Client: The target is a rubrerythrin diiron-binding domain-containing protein from Chloroflexota. Its helical site mixes greasy side chains with charges of both signs. How can an antibody Fv cover the former without stranding the latter away from water?

Target: MDWLSFLKIMAMEEHAARAKYQLAMDLAEDQELKAFFERLRDEEAFHAQFLEGEYEKLEKKLAAQG

Starting Fv: VH: QVQLVQSGAELKKPGSSVKVSCKASGYTFTDHFMNWVKQAPGQGLEWIGRIDPETGATHYNQDFKDKATLTVDKSTNTAYMELSSLRSEDTAVYYCARESRGGLKDWGQGTLVTVSS VL: DIQMTQSPSTLSASVGDRVTITCKASENITFLLSWYQQKPGKAPKLLIYGTDFLQTGVPSRFSGSGSGTDFTLTISSLQPDDFATYYCGQSPDGSLTFGQGTKVEVK

Structure prediction before any mutation:
Amino acid sequence: MDWLSFLKIMAMEEHAARAKYQLAMDLAEDQELKAFFERLRDEEAFHAQFLEGEYEKLEKKLAAQG
Amino acid sequence: QVQLVQSGAELKKPGSSVKVSCKASGYTFTDHFMNWVKQAPGQGLEWIGRIDPETGATHYNQDFKDKATLTVDKSTNTAYMELSSLRSEDTAVYYCARESRGGLKDWGQGTLVTVSS
Amino acid sequence: DIQMTQSPSTLSASVGDRVTITCKASENITFLLSWYQQKPGKAPKLLIYGTDFLQTGVPSRFSGSGSGTDFTLTISSLQPDDFATYYCGQSPDGSLTFGQGTKVEVK
Repeated sequence: MDWLSFLKIMAMEEHAARAKYQLAMDLAEDQELKAFFERLRDEEAFHAQFLEGEYEKLEKKLAAQG
Repeated sequence: QVQLVQSGAELKKPGSSVKVSCKASGYTFTDHFMNWVKQAPGQGLEWIGRIDPETGATHYNQDFKDKATLTVDKSTNTAYMELSSLRSEDTAVYYCARESRGGLKDWGQGTLVTVSS
Repeated sequence: DIQMTQSPSTLSASVGDRVTITCKASENITFLLSWYQQKPGKAPKLLIYGTDFLQTGVPSRFSGSGSGTDFTLTISSLQPDDFATYYCGQSPDGSLTFGQGTKVEVK
């Protein structure tokens, strides 16, 4: 597995976690618990976005070398 | 070996309901979302919704939120989809499919639901 | 919702041909695209996920490419077993949408 493939897999796993927290947030009736899941969902969304950004940087770097 | 085995074909009258089952084996049932997909005769694939078997939480395609109800029974590793107020346009093959890494990795064999008067 | 548009809708080809099917997303989905194969009377089968990861058991003549909005499924040398309908699908935010399908049929 090369590093581009690794970043893709990690980003896909972050999106899965994001979806799980979104569903938990939607199911929860307690406002404090909803806010907790909302926070976790947003953190996973940020991790996915960050990984996707690093993927794009590495992809551009490798394309410039070849 | 992952298997998804669906209940058999259904012939229903308009206005009735139907409940399709999808029994899972060969993996940890609660670790993966279960999706349901509609394919009308001669048509493409249309996503109905998904359920998290661990929590029972659901996410529906807006077009199906008043039509389909997704549930699970963790004790039997079985997912269910109920279709209500059946109409002729609900005639289709319905698939359950296990989600992994953003793709629908394993599919049931399909259940034909036919709605006719 | 993200719209997925496949082209062509129907493709006539011979065994040994290189076959290319394209899928266009209505907005950027990065690399979160899967390809499925379906034969008449059978369930769809996952071929490729994450744009270019080959699912276990899928022949190496299948490959995927693209990013952002434009994606391609390529069959390098079409075999008799490859006459089927192909669908792309995406799920970046949990909602899943499919392209309308591309039927690959015998020329």

Consultant: We can compare each mutant with the reference, meaning the best design so far. All structures and binding effects here are computed, not measured, and may be mistaken. Numbering runs sequentially along each chain, without an antibody scheme.

Client: What about serine in place of heavy Gly103, a CDR-H3 residue with no lasting target contact?

Consultant: This mutant is a better predicted binder and becomes the reference. Serine makes no lasting contact either, so contacts don't explain the gain; it may restrict the loop's flexibility.

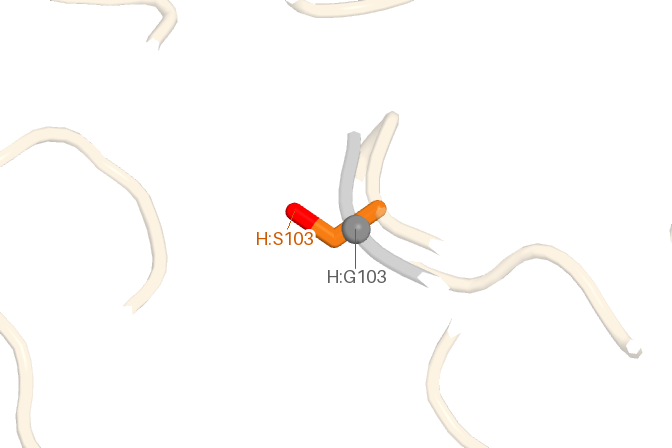
Serine in place of heavy Gly103, old residue gray and new orange, with no target residue (blue in close-ups) near enough to draw. Throughout, dashed lines are the polar contacts of just the one model drawn; a bond that most other predictions lack is treated as absent in the text.

Client: And leucine in place of light Tyr49, a framework residue resting against target Met12?

Consultant: Predicted binding is much weaker. Leucine still touches Met12, and heavy Arg101 picks up target Ile9, but light Phe53 loses target Lys8 and Met12. The tyrosine ring may brace that phenylalanine.

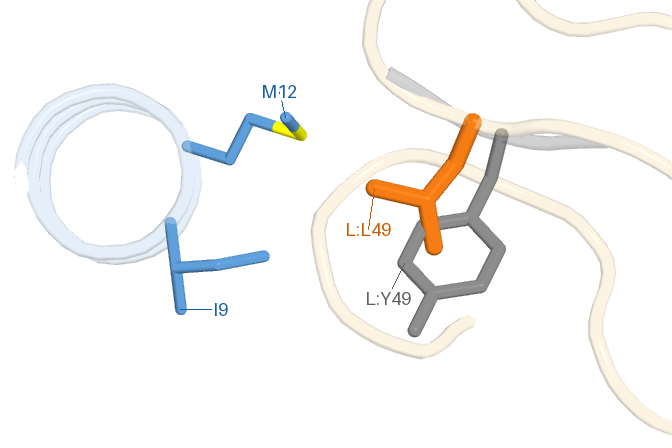
Leucine in place of light Tyr49, with target Ile9 and Met12.

Client: Light Asp93 in CDR-L3 forms a salt bridge with target Arg18. What does arginine in its place do?

Consultant: It is expected to hurt. The arginine lies against target His15 but close to Arg18, and light Tyr49 loses target Met12. Trading attraction for repulsion probably outweighs the added packing.

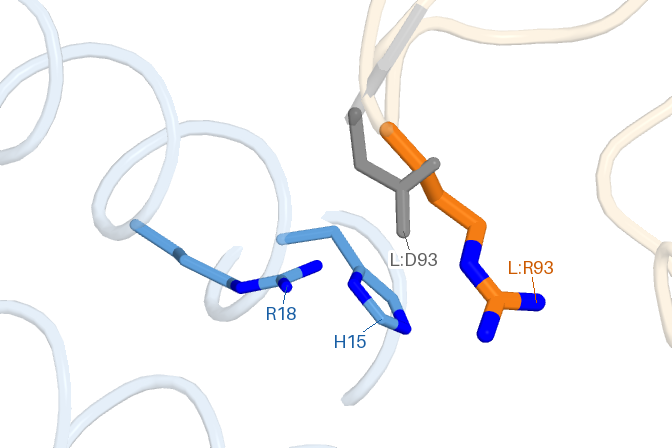
Arginine in place of light Asp93, with target His15 and Arg18.

Client: How about glutamate in place of light Gly50, which has a backbone hydrogen bond from CDR-L2 to target Lys8?

Consultant: That is a large predicted loss, with no reliable binding arrangement. An acid near lysine looks attractive, but there may be no room for a side chain.

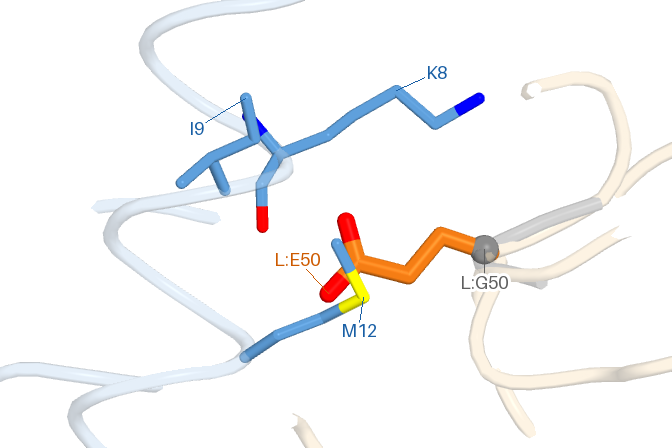
Glutamate in place of light Gly50, overlaid on the reference pose, with target Lys8, Ile9 and Met12.

Client: Target Lys8 also forms a salt bridge with light Asp52. What happens with glycine in place of that aspartate?

Consultant: The modelled interaction gets much weaker, and the Fv's placement becomes uncertain. Glycine removes the lysine's charge partner and could loosen CDR-L2 too.

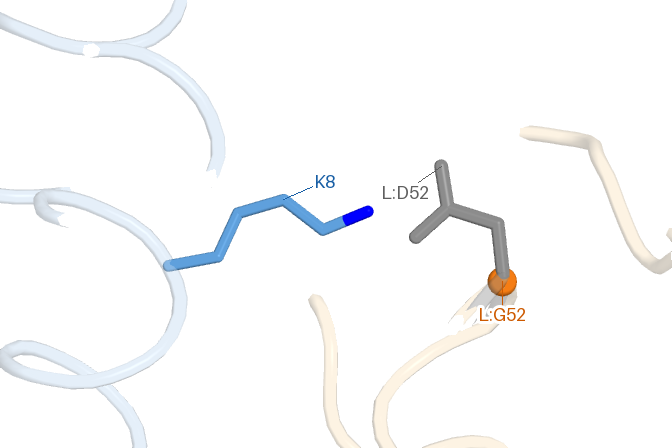
Glycine in place of light Asp52, overlaid on the reference pose, with target Lys8.

Client: Heavy Ala57 in CDR-H2 sits against target Leu23 and Leu27. What about lysine in its place?

Consultant: It is a far poorer predicted binder, without a dependable structure for the complex. A long, charged side chain probably fits badly against two leucines.

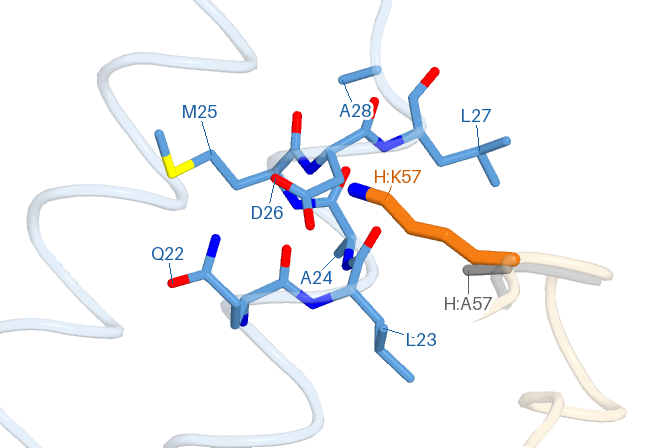
Lysine in place of heavy Ala57, overlaid on the reference pose, with target residues including Leu23 and Leu27.

Client: And serine in place of heavy Ala57, against the same leucines?

Consultant: Predicted binding is weaker. Serine keeps both contacts and hydrogen-bonds to the backbone of target Leu23. That bond may not repay the cost of stripping water from the hydroxyl.

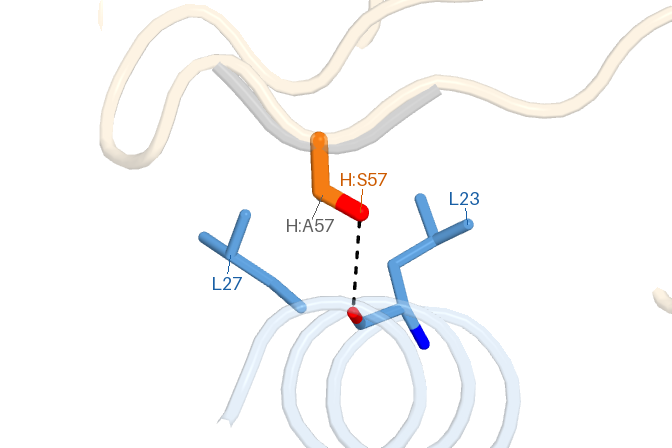
Serine in place of heavy Ala57, with target Leu23 and Leu27.

Client: Light Phe53 in CDR-L2 covers target Ser5, Lys8, Ile9 and Met12. How does tyrosine fare in its place?

Consultant: It is expected to hurt greatly. No trustworthy pose emerges, though the extra hydroxyl may be hard to accommodate in this closely packed spot.

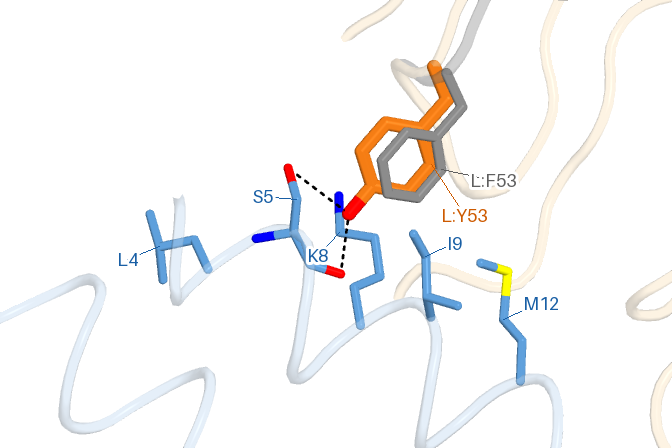
Tyrosine in place of light Phe53, with target Ser5, Lys8, Ile9 and Met12.

Client: What about leucine in place of light Gly94, which has no consistent target contact from CDR-L3?

Consultant: The modelled interaction gets stronger, so this replacement joins heavy Ser103 in the reference. Leucine reaches target Ala19, Gln22 and Leu23, probably burying surface that glycine leaves uncovered.

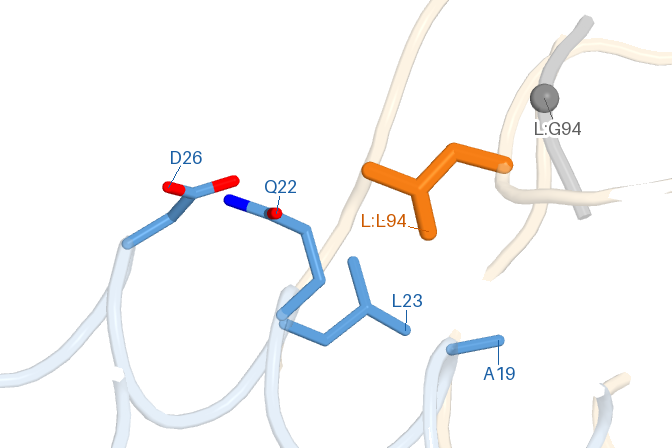
Leucine in place of light Gly94, with target Ala19, Gln22, Leu23 and Asp26.

Client: And leucine in place of light Phe31, the CDR-L1 ring touching target Lys8, Ala11, Glu52 and Tyr55?

Consultant: A large predicted loss follows, and the binding geometry is unresolved. Leucine is also hydrophobic, but presumably lacks the broad, flat face needed to span those residues.

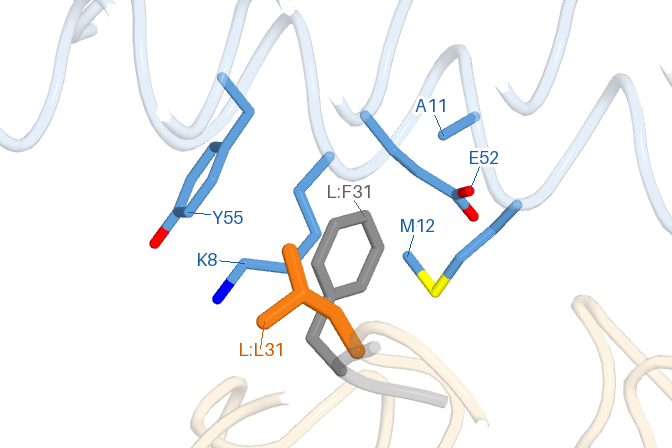
Leucine in place of light Phe31, with target Lys8, Ala11, Glu52 and Tyr55.

Client: With light Leu94 present, what about tyrosine in place of light Phe53 again, over target Ser5, Lys8, Ile9 and Met12?

Consultant: Predicted binding is far weaker. Tyrosine hydrogen-bonds to Ser5 and keeps the packing except on Ile9. Elsewhere, heavy Arg101 stops packing against target Glu13, and light Leu94 loses target Leu23. Accommodating the hydroxyl may disturb the wider fit.

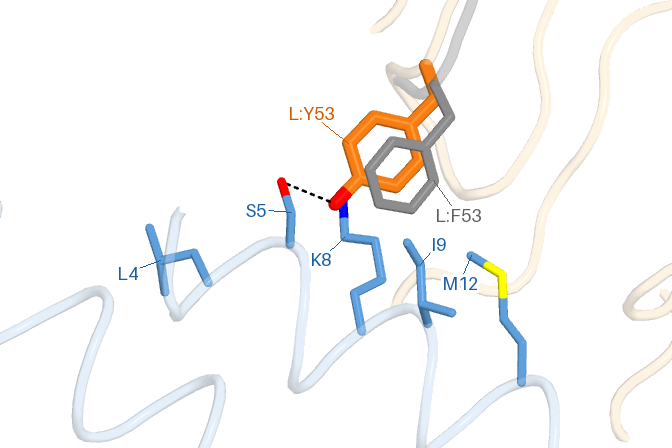
Tyrosine in place of light Phe53, with target Leu4, Ser5, Lys8, Ile9 and Met12.

Client: Heavy Phe33 in CDR-H1 lies on target Ala19, Lys20 and Leu23. Suppose valine takes its place?

Consultant: That mutant is a poorer predicted binder. Valine holds no stable contact with the target, apparently being too short to reach the helix.

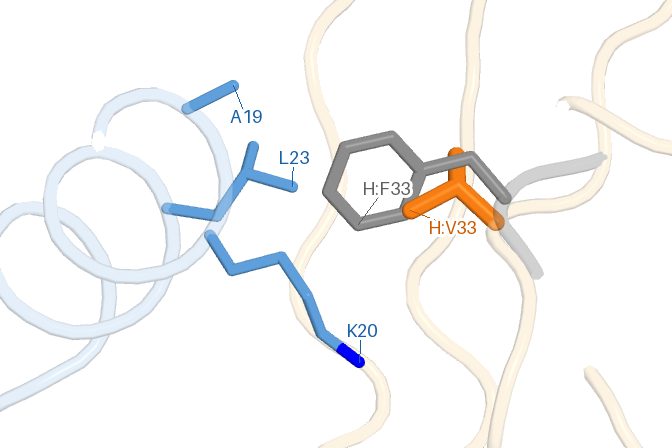
Valine in place of heavy Phe33, with target Ala19, Lys20 and Leu23.

Client: What about aspartate in place of light Leu32, a CDR-L1 residue touching target His15 in the reference?

Consultant: The modelled interaction gets much weaker. Aspartate only grazes target Met12, and the Fv shifts, with light Phe53 losing Met12 and light Leu94 losing target Leu23. A short, charged group probably cannot fill leucine's space.

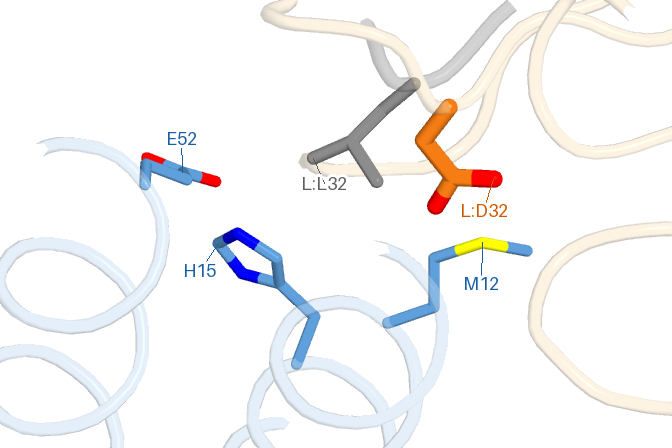
Aspartate in place of light Leu32, with target Met12, His15 and Glu52.

Client: And isoleucine in place of light Leu32, against that same histidine?

Consultant: The predicted loss is large, with no well-defined complex. Isoleucine matches leucine in size but branches nearer the backbone, suggesting that shape matters here as well as greasiness.

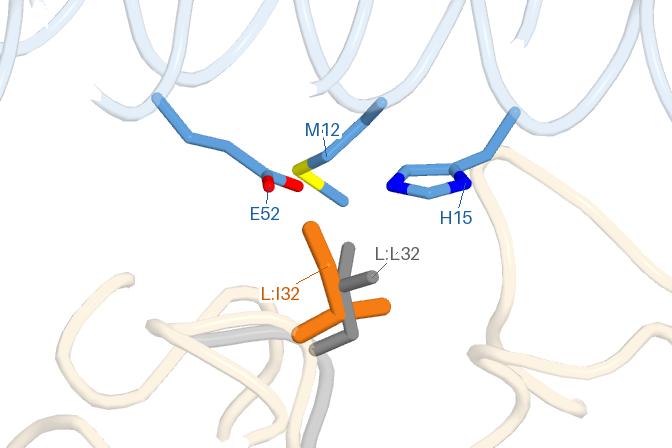
Isoleucine in place of light Leu32, with target Met12, His15 and Glu52.

Client: How about tyrosine in place of heavy Phe33, the ring on target Ala19, Lys20 and Leu23?

Consultant: It is a much poorer predicted binder, and its contacts cannot be assigned reliably. Taken with valine, this suggests the position needs a ring's reach without a polar tip.

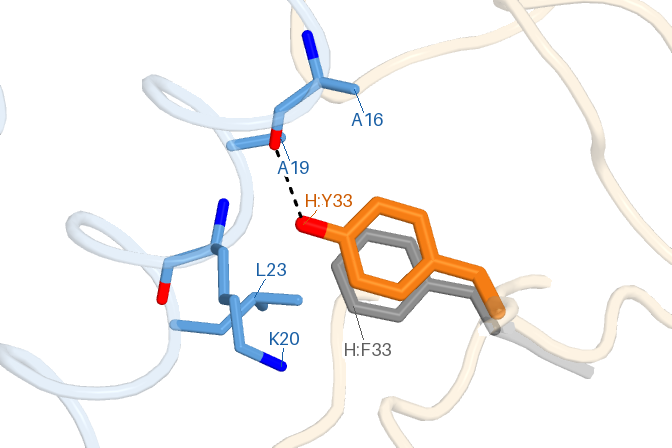
Tyrosine in place of heavy Phe33, with target Ala16, Ala19, Lys20 and Leu23.

Client: What does tyrosine do in place of heavy Ala57, which touches target Leu23 and Leu27?

Consultant: It is expected to hurt badly. Tyrosine keeps both leucines and adds target Ala24, but packing disappears between heavy Arg101 and target Glu13, and between light Leu94 and target Leu23. Its bulk may prop the interface open; all three replacements here point toward a small, nonpolar residue.

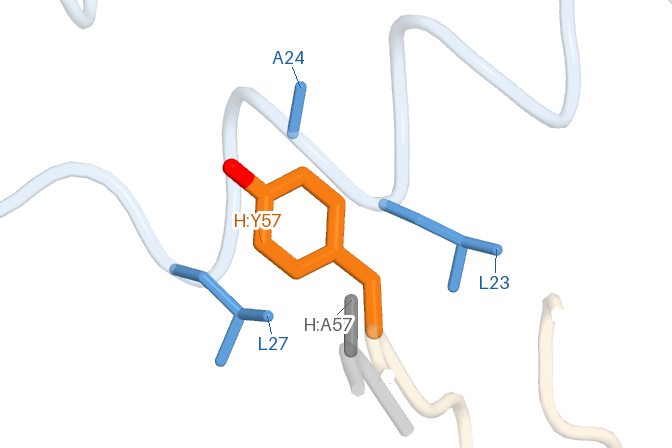
Tyrosine in place of heavy Ala57, with target Leu23, Ala24 and Leu27.

Client: And isoleucine in place of heavy Thr55, which just brushes target Leu27 from CDR-H2?

Consultant: That brings a predicted gain and is carried into the reference. Isoleucine settles against target Ala24 and Leu27, where a larger hydrocarbon likely suits the surface better than threonine's hydroxyl.

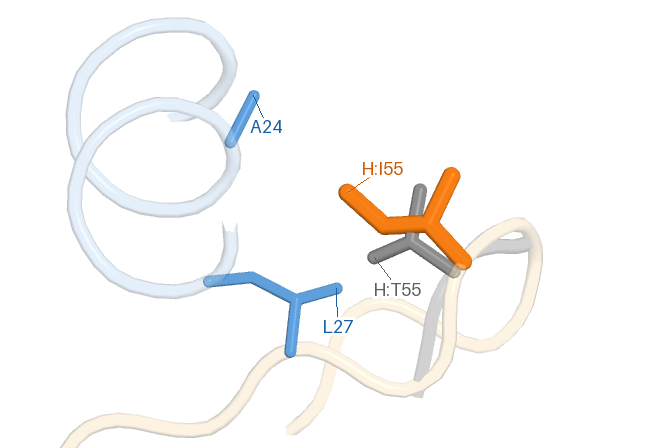
Isoleucine in place of heavy Thr55, with target Ala24 and Leu27.

Client: What about glutamine in place of light Asp52, the salt-bridge partner of target Lys8?

Consultant: Predicted binding is weaker. Glutamine touches and hydrogen-bonds to Lys8, but light Gly50 loses its backbone bond to that lysine, and light Phe31 loses target Tyr55. As with glycine, the missing charge seems to matter.

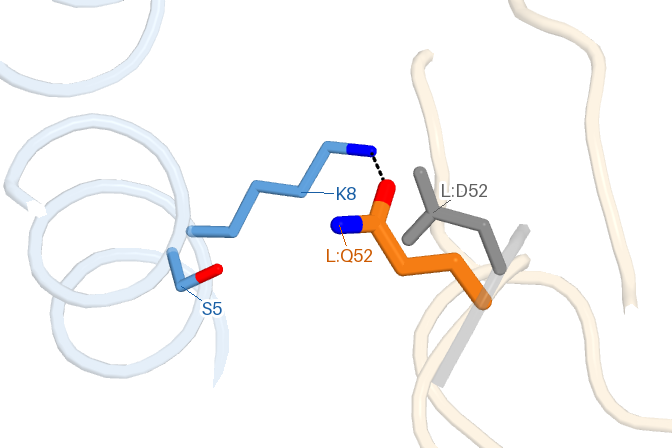
Glutamine in place of light Asp52, with target Ser5 and Lys8.

Client: Which design comes out best overall?

Consultant: The one with serine in place of heavy Gly103, leucine in place of light Gly94 and isoleucine in place of heavy Thr55. It is a far better predicted binder than the start, with a confidently modelled interface.

Its sequence: VH: QVQLVQSGAELKKPGSSVKVSCKASGYTFTDHFMNWVKQAPGQGLEWIGRIDPEIGATHYNQDFKDKATLTVDKSTNTAYMELSSLRSEDTAVYYCARESRGSLKDWGQGTLVTVSS VL: DIQMTQSPSTLSASVGDRVTITCKASENITFLLSWYQQKPGKAPKLLIYGTDFLQTGVPSRFSGSGSGTDFTLTISSLQPDDFATYYCGQSPDLSLTFGQGTKVEVK

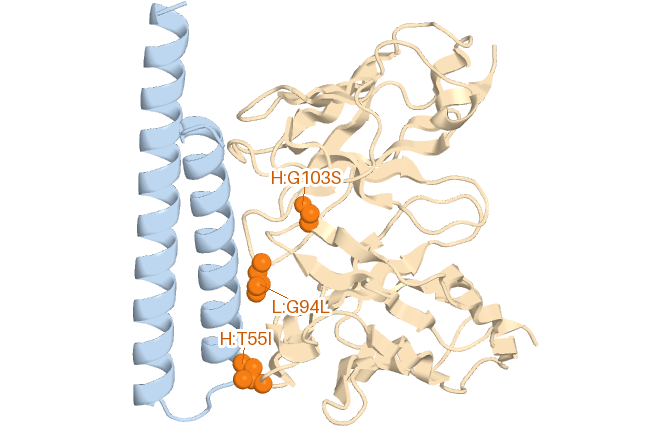
The whole final complex, target pale blue and binder pale orange, with side chains that differ from the start as orange spheres.

Client: So what does this target want from a binder?

Consultant: The predictions favor paired charges: light Asp52 with target Lys8, and light Asp93 with target Arg18. Heavy Asp52 and Glu54 also pair with target Lys20, and heavy Arg101 with target Glu13, though no mutant tests those.

They also favor closely fitted packing: phenylalanine at light 31, light 53 and heavy 33, tyrosine at light 49 and leucine at light 32. Light 50 does best as glycine, heavy 57 as alanine and heavy 103 as serine. Larger aliphatic side chains suit light 94, over target Ala19 and Gln22, and heavy 55, over target Ala24 and Leu27.

They argue against removing or reversing paired charges, shrinking the rings, adding hydroxyls to those phenylalanines, reshaping light Leu32, or putting bulk or polarity at light 50 and heavy 57.